# A nanobody against an Impact N-terminal domain

A lysine on one helix of the target, an Impact N-terminal domain-containing protein from Bacillota, met two loops of the starting nanobody. The structures and binding effects described here were computed, and none was measured.

Target sequence: MNYKTIKNDGIFEEEIKKSRFICQLKRVDTEEEGRQFIAQIKKEHYKATHSCSAMIIGEHAEIKRSSDDGEPSGTAGVPMLTVLEKQGLTNVVAVVTRYFGGIKLGAGGLIRAYSGSVANALKENWSS

Starting nanobody: EVQLVESGGGLVQAGGSLRLSCVASGITSGELDMAWYRQPPGNERDWVATIIRDKKLYADSVKGRFTVSRDNAKNTLYLQMNSLEPEDTATYYCWDIVTQIWGQGTLVTVSS

Structure prediction before any mutation:
């Protein structure tokens, strides 16, 4: 059996056009654990505008889930999932929480913000 | 290590066409998920187009005139630019969604 996951749970935060994006990564073994983590983050950040998510579960990455959580369709969850998938990861959930700062980013900006948040969180977790 | 190199920029008269290329090296996935951006002189870098999975997305200012495409076998992203206007003058960059890496840029100048 040979699969790849994150070394440690991680967090990365950045500000883009006054919006605050907080990416949290967690190693999980089941879809239910991933859903529980997403629910925990939404509860902790109940005032946030969005808590978008992506997860990949299984030794062969057989379960893949994503959510835009109120962002326009395909602008958050799919970009996040794409980063996880192409890094060859499984048994991982990513949640990116956005506190809206009053400036809309447009489709291109959202894709960049959400994919970038996950990519940067992985770099912080990977290099340590 | 991923590296991105744009080419195909140059001087063109308004109404003309150009095709930009971005060659990606070091990509381990067979499918490119990438975007084009442009930076007009003295301005911020603006989104132009994205190709991700089976979707192509465009900024309103270029819809109907620009087409993004890719050749995954050649690790090359393309931007076909038709009906060029002076306002399209900019340095054009490709950007990789997974690695967040930018190319060096290729200058497009559209003269009236």
């Amino acid at each position: 059996m040979n699969y790849k996951t994150i070394k440690n749970d991680g967090i990365f935060e950045e500000e883009i056009k006054k919006s605050r994006f907080i990416c949290q990564l967690k190693r999980v073994d089941t879809e239910e654990e991933g859903r529980q983590f997403i629910a925990q983050i939404k509860k902790e950040h109940y005032k946030a505008t969005h808590s978008c998510s992506a997860m990949i579960i299984g030794e062969h990455a057989e379960i893949k889930r994503s959510s835009d959580d109120g962002e326009p369709s395909g602008t958050a969850g799919v970009p996040m999932l794409t980063v996880l998938e192409k890094q060859g990861l499984t048994n991982v959930v990513a949640v990116v929480t956005r506190y809206f700062g009053g400036i809309k980013l447009g489709a291109g900006g959202l894709i960049r913000a959400y994919s970038g948040s996950v990519a940067n969180a992985l770099k912080e977790n990977w290099s340590s | 290590e991923v590296q991105l190199v744009e080419s195909g920029g140059g001087l063109v008269q308004a109404g003309g066409s150009l095709r930009l290329s971005c060659v990606a090296s070091g990509i381990t996935s067979g499918e490119l998920d990438m975007a084009w951006y442009r930076q007009p002189p003295g301005n911020e870098r603006d989104w132009v187009a994205t190709i991700i999975r089976d979707k192509k997305l465009y900024a309103d200012s270029v819809k109907g005139r620009f087409t993004v495409s890719r050749d995954n076998a050649k690790n090359t992203l393309y931007l076909q630019m038709n009906s060029l206007e002076p306002e399209d003058t900019a340095t054009y960059y490709c950007w990789d969604i997974v690695t967040q890496i930018w190319g060096q840029g290729t200058l497009v100048t559209v003269s009236s």

Residues are numbered sequentially along each chain, without an antibody numbering scheme. The lysine, Lys86, touched the binder's CDR1 and CDR3, while CDR2 lay against target Val78, Pro79, Thr82 and Glu85. Every edit was made in the binder, on the best design so far, called the working design.

1. S29Y replaced a CDR1 serine that rested against target Lys86. Following this edit, the binder was predicted to bind more strongly, and it became the working design. Tyr29 touched the same lysine, its ring probably offering more surface to the long side chain.

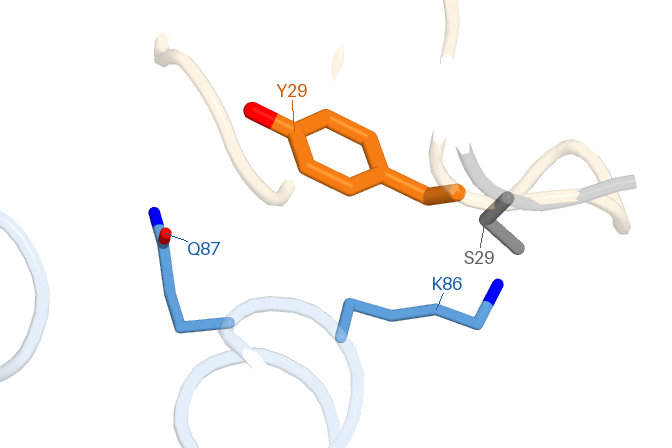
S29Y beside target Lys86 and Gln87, with the old side chain gray, the new one orange and target residues blue. Each close-up shows one of several predicted models, with close polar atoms joined by dashes; the text goes by what most predictions agree on, which may be fewer bonds.

2. Y29R/D33F/I52Y changed two partners of target Lys86, Tyr29 and the salt-bridging Asp33, along with Ile52, which lay on Val78 and Pro79. The variant was modelled as by far the weaker binder. Tyr52 added hydrogen bonds to target Val78 and Thr82, but the salt bridge vanished, as did binder Glu31's backbone hydrogen bond to Lys86. Arg29 may also have repelled the lysine.

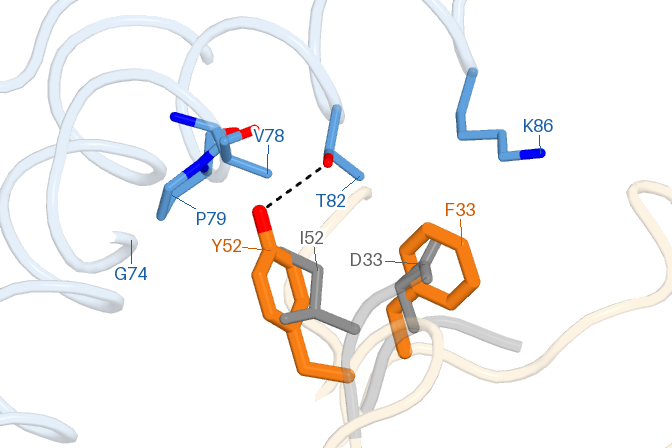
I52Y and D33F near target Val78, Pro79, Thr82 and Lys86.

3. Y29H/D33Q/I97R altered the same two Lys86 partners and CDR3's Ile97, which grazed target Val83, Ile111 and Ser115. With these in place, predicted engagement was far worse. No reliable pose emerged, though a charged arginine plausibly suited that largely nonpolar spot poorly.

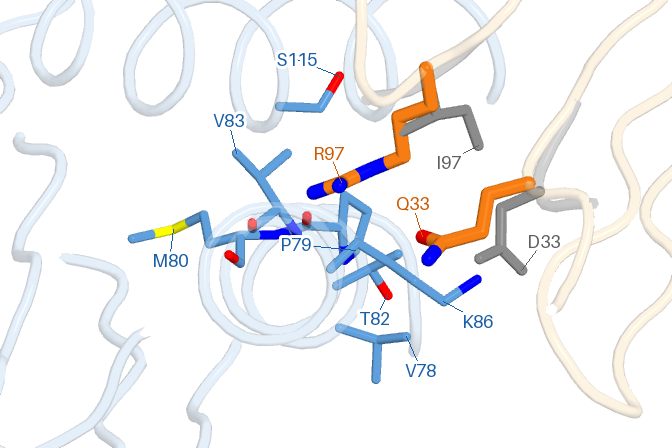
I97R and D33Q, overlaid on the earlier pose, near target Thr82, Val83, Lys86 and Ser115.

4. R53N/I97W changed Ile97 again, together with CDR2's Arg53, which touched target Val78, hydrogen-bonded to Thr82 and formed a salt bridge with Glu85. Following these edits, computed binding was much weaker. The pose was uncertain; losing the arginine's reach and crowding by tryptophan were both possible causes.

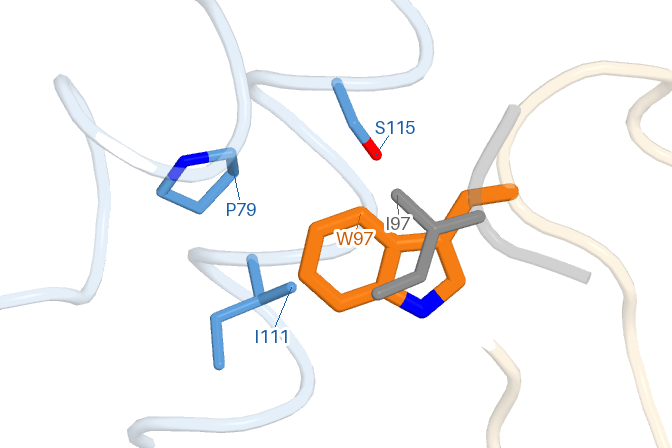
I97W near target Pro79, Ile111 and Ser115.

5. T50S/I52L modified two CDR2 residues, Thr50 on target Ile111 and Ile52 on Val78 and Pro79. This variant was predicted to be the weaker binder. Ser50 scarcely reached Ile111, Leu52 kept only Pro79, and binder Arg53 lost its hydrogen bond. New contacts by binder Tyr29 and Tyr37 apparently did not offset the looser fit of these conservative edits.

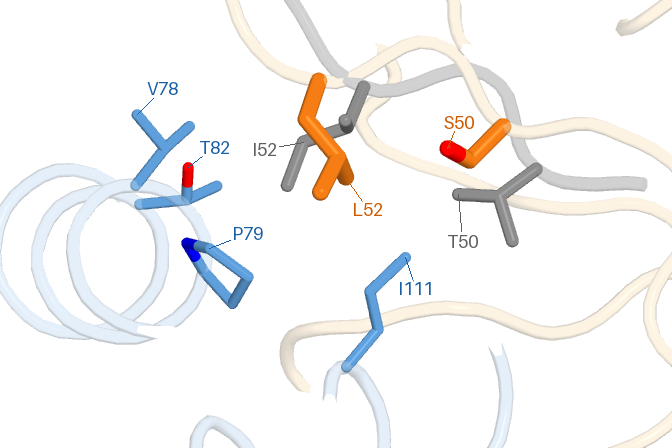
I52L and T50S near target Val78, Pro79, Thr82 and Ile111.

6. D33I/R53I/T99I put isoleucine in place of both salt-bridging residues and of Thr99, which brushed target Lys123. With these edits, modelled engagement was far poorer. Ile33 still touched target Thr82 and Lys86, but Ile53 and Ile99 made only glancing contact. Hydrocarbon probably could not replace the polar bonds along this helix.

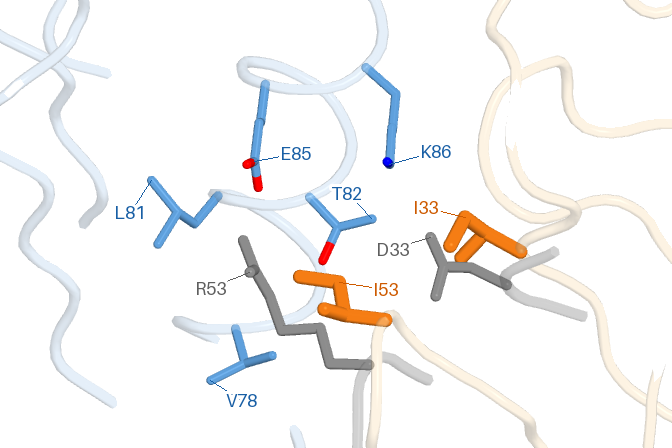
R53I and D33I near target Thr82, Glu85 and Lys86.

7. Y29G/D33E/R53G lengthened the acid paired with target Lys86 and removed the side chains of Tyr29, on that lysine, and Arg53, on Val78, Thr82 and Glu85. Afterward, predicted binding was much weaker. Glu33 preserved the salt bridge, while neither glycine held a steady contact, suggesting that this bridge could not make up for the missing side chains.

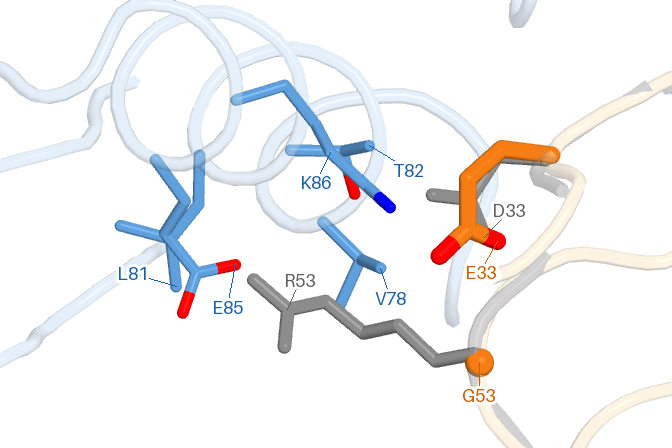
D33E and R53G near target Thr82, Glu85 and Lys86.

8. D54N/L57F changed CDR2's Asp54, which had no lasting target contact, and Leu57, which just reached target Ile111. The variant was computed to be the stronger binder and became the working design. Phe57 lay against target Gly74, Ala107 and Ile111, whereas Asn54 stayed clear, and binder Gln100 lost its hydrogen bond to Ser115. The ring's fit on a nonpolar patch was the likelier cause, although neither edit was tried alone.

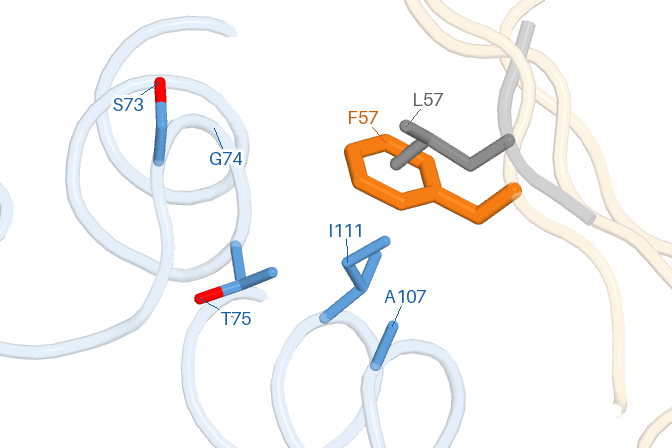
L57F near target Gly74, Ala107 and Ile111.

9. Y29R/R53Y/F57P replaced the new phenylalanine, Tyr29 on target Lys86, and Arg53 beside Glu85. With these in place, the target was predicted to be engaged less well. Tyr53 found no stable partner and Pro57 only skimmed Ile111. These losses presumably outweighed a new salt bridge from binder Glu31 to Lys86.

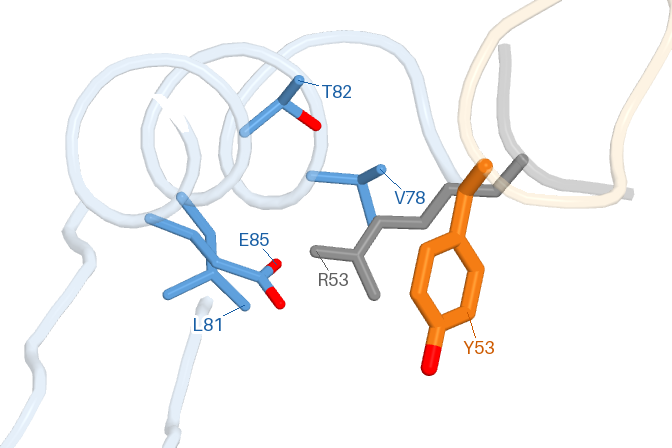
R53Y near target Val78, Thr82 and Glu85.

10. T28N changed a CDR1 threonine without a steady target contact. Following this edit, expected binding was about as strong as before, and the working design was retained. Asn28 also stayed away from the target, which likely explained the indifference.

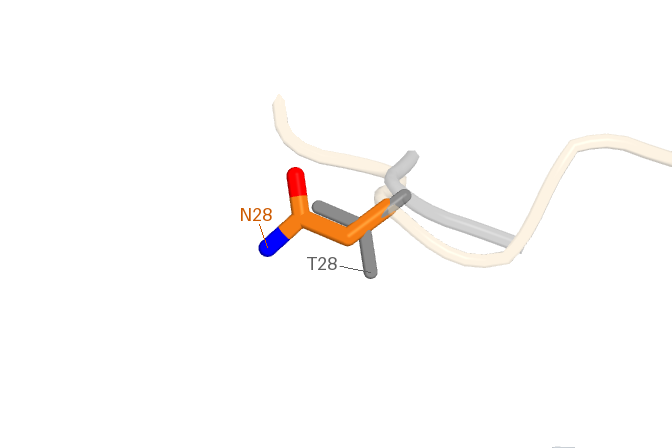
T28N, with no target residue close enough to be drawn.

11. I52T shortened the side chain covering target Val78 and Pro79 and gave it a hydroxyl. The variant was modelled as the weaker binder. Thr52 left both residues and only brushed Thr82, although binder Gln100 regained its hydrogen bond. This single edit suggested that the patch needed a sizeable nonpolar partner.

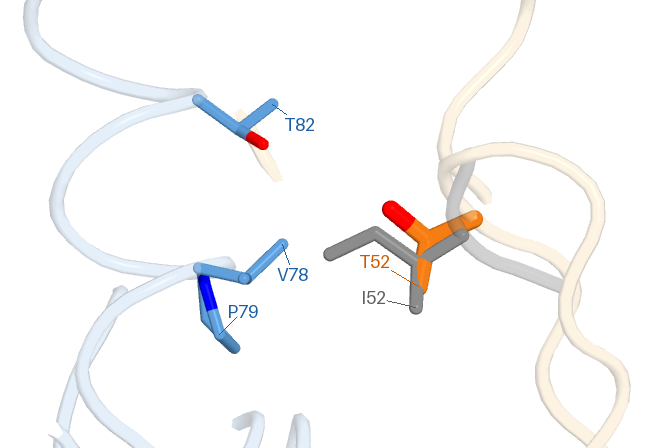
I52T near target Val78, Pro79 and Thr82.

12. F57S/W95E/V98Y changed Phe57 on its nonpolar patch, Trp95 against target Arg112, and Val98 against Lys86. With these edits, computed engagement was far worse. No dependable pose was found. Glutamate could in principle pair with arginine, but removing two aromatic faces may have cost more.

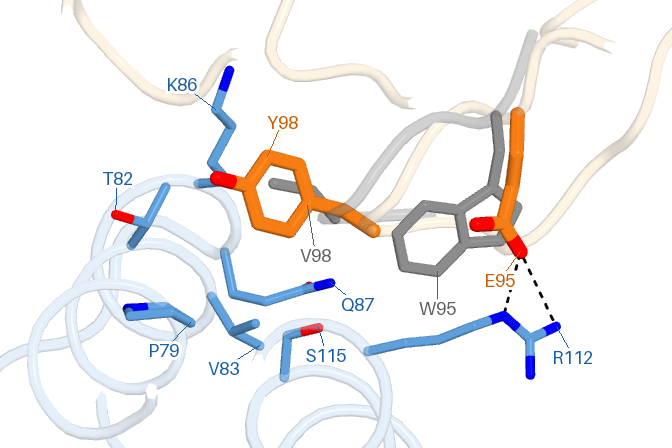
V98Y and W95E near target Lys86, Gln87 and Arg112.

13. D33N/K55R/T99E neutralized the aspartate bridging to target Lys86, replaced Lys55, hydrogen-bonded to target Ser73, and made the noncontacting Thr99 acidic. Following these edits, predicted binding was stronger, and this candidate became the working design. Asn33 kept only Thr82, Arg55 grazed Ser73 and Gly74, and binder Gln100 bonded to Ser115 again. Glu99 barely reached target Lys123, perhaps adding some attraction. The contacts did not explain the gain well, but the Asp33 salt bridge was evidently dispensable here.

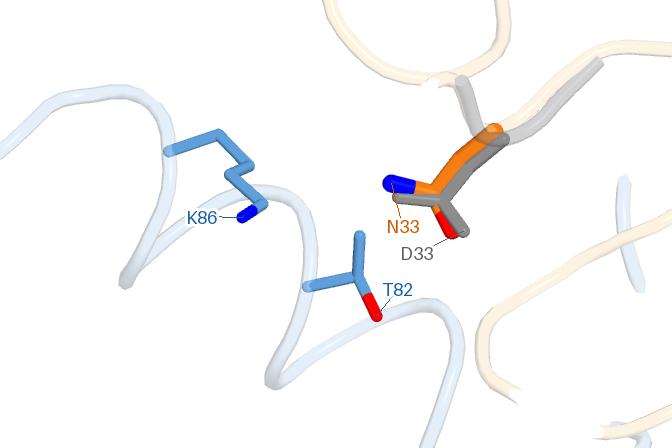
D33N near target Thr82 and Lys86.

14. I52S/R53I/I97V shrank both binder residues on target Val78, removing Arg53's polar groups, and trimmed Ile97 near Val83. The variant was predicted to be much the weaker binder. Its pose could not be trusted, but the result agreed with earlier losses involving positions 52 and 53.

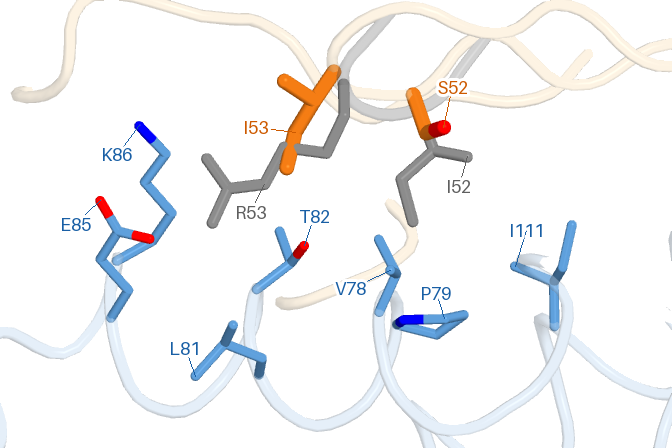
R53I and I52S, overlaid on the earlier pose, near target Val78, Pro79, Thr82 and Glu85.

15. Q100L replaced a CDR3 glutamine that hydrogen-bonded to target Ser115 and rested on Ala119. With leucine in place, modelled engagement was far worse. Leu100 touched Gly116 and Ala119 but could offer no side-chain hydrogen bond. A polar group probably suited this spot, although candidate 8 had improved while losing that bond, so the bond alone may not explain the drop.

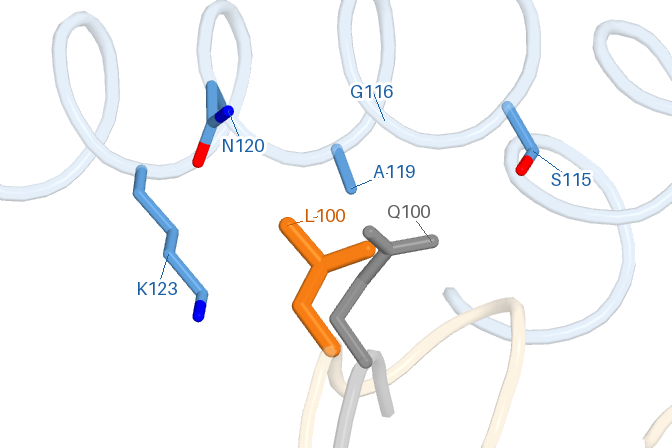
Q100L near target Ser115, Gly116 and Ala119.

16. E31L/R53F/F57L changed Glu31 on target Lys86, Arg53 on Val78, Thr82 and Glu85, and Phe57 on Gly74, Ala107 and Ile111. Following these edits, predicted binding was much weaker. No convincing pose remained, though placing nonpolar groups opposite two target charges may have contributed.

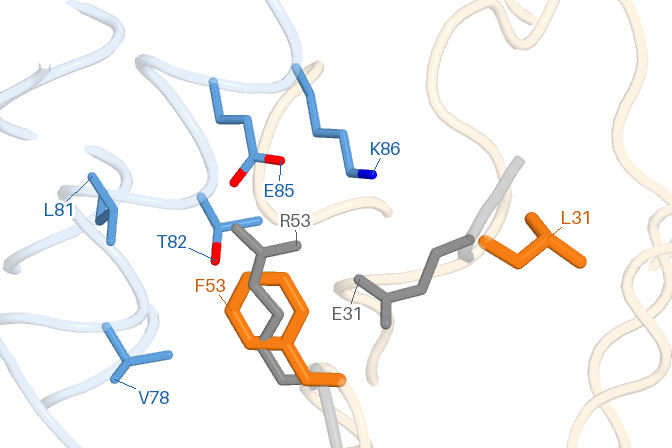
R53F and E31L, overlaid on the earlier pose, near target Thr82, Glu85 and Lys86.

Candidate 13 was the best overall, carrying S29Y/D33N/D54N/K55R/L57F/T99E. It was predicted to bind far better than the starting nanobody, with a confidently modelled interface.

Final nanobody: EVQLVESGGGLVQAGGSLRLSCVASGITYGELNMAWYRQPPGNERDWVATIIRNRKFYADSVKGRFTVSRDNAKNTLYLQMNSLEPEDTATYYCWDIVEQIWGQGTLVTVSS

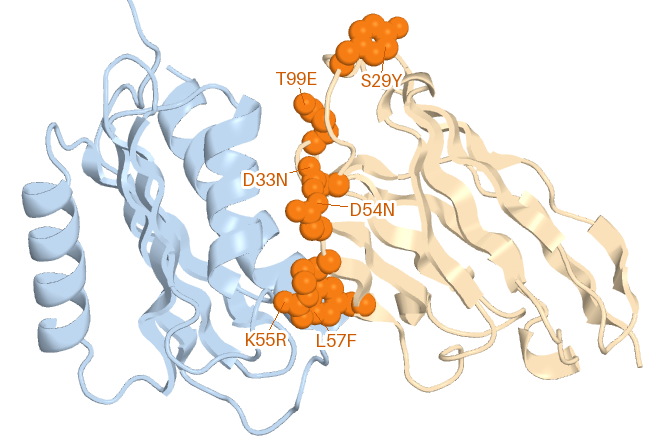
The final complex, with the target pale blue, the binder pale orange and side chains differing from the start as orange spheres.

The predictions favored nonpolar cover on two target patches: binder Ile52 on Val78 and Pro79, and Phe57 with Thr50 around Ile111. Binder Trp47 lay on Ala107 and Gly108, and Trp95 and Trp102 on Arg112, though these were never tested singly. Polar side chains were favored at binder position 100, with glutamine facing Ser115, and at 53, with arginine spanning Val78, Thr82 and Glu85. Every candidate lacking Arg53 fared worse, always in company with other edits.

Around target Lys86, the predictions favored contact from binder Glu31 and Val98 and preferred tyrosine to serine at 29, while neutral asparagine sufficed at 33. They argued against shrinking positions 52 or 57 and against exchanging Arg53 or Gln100 for nonpolar residues.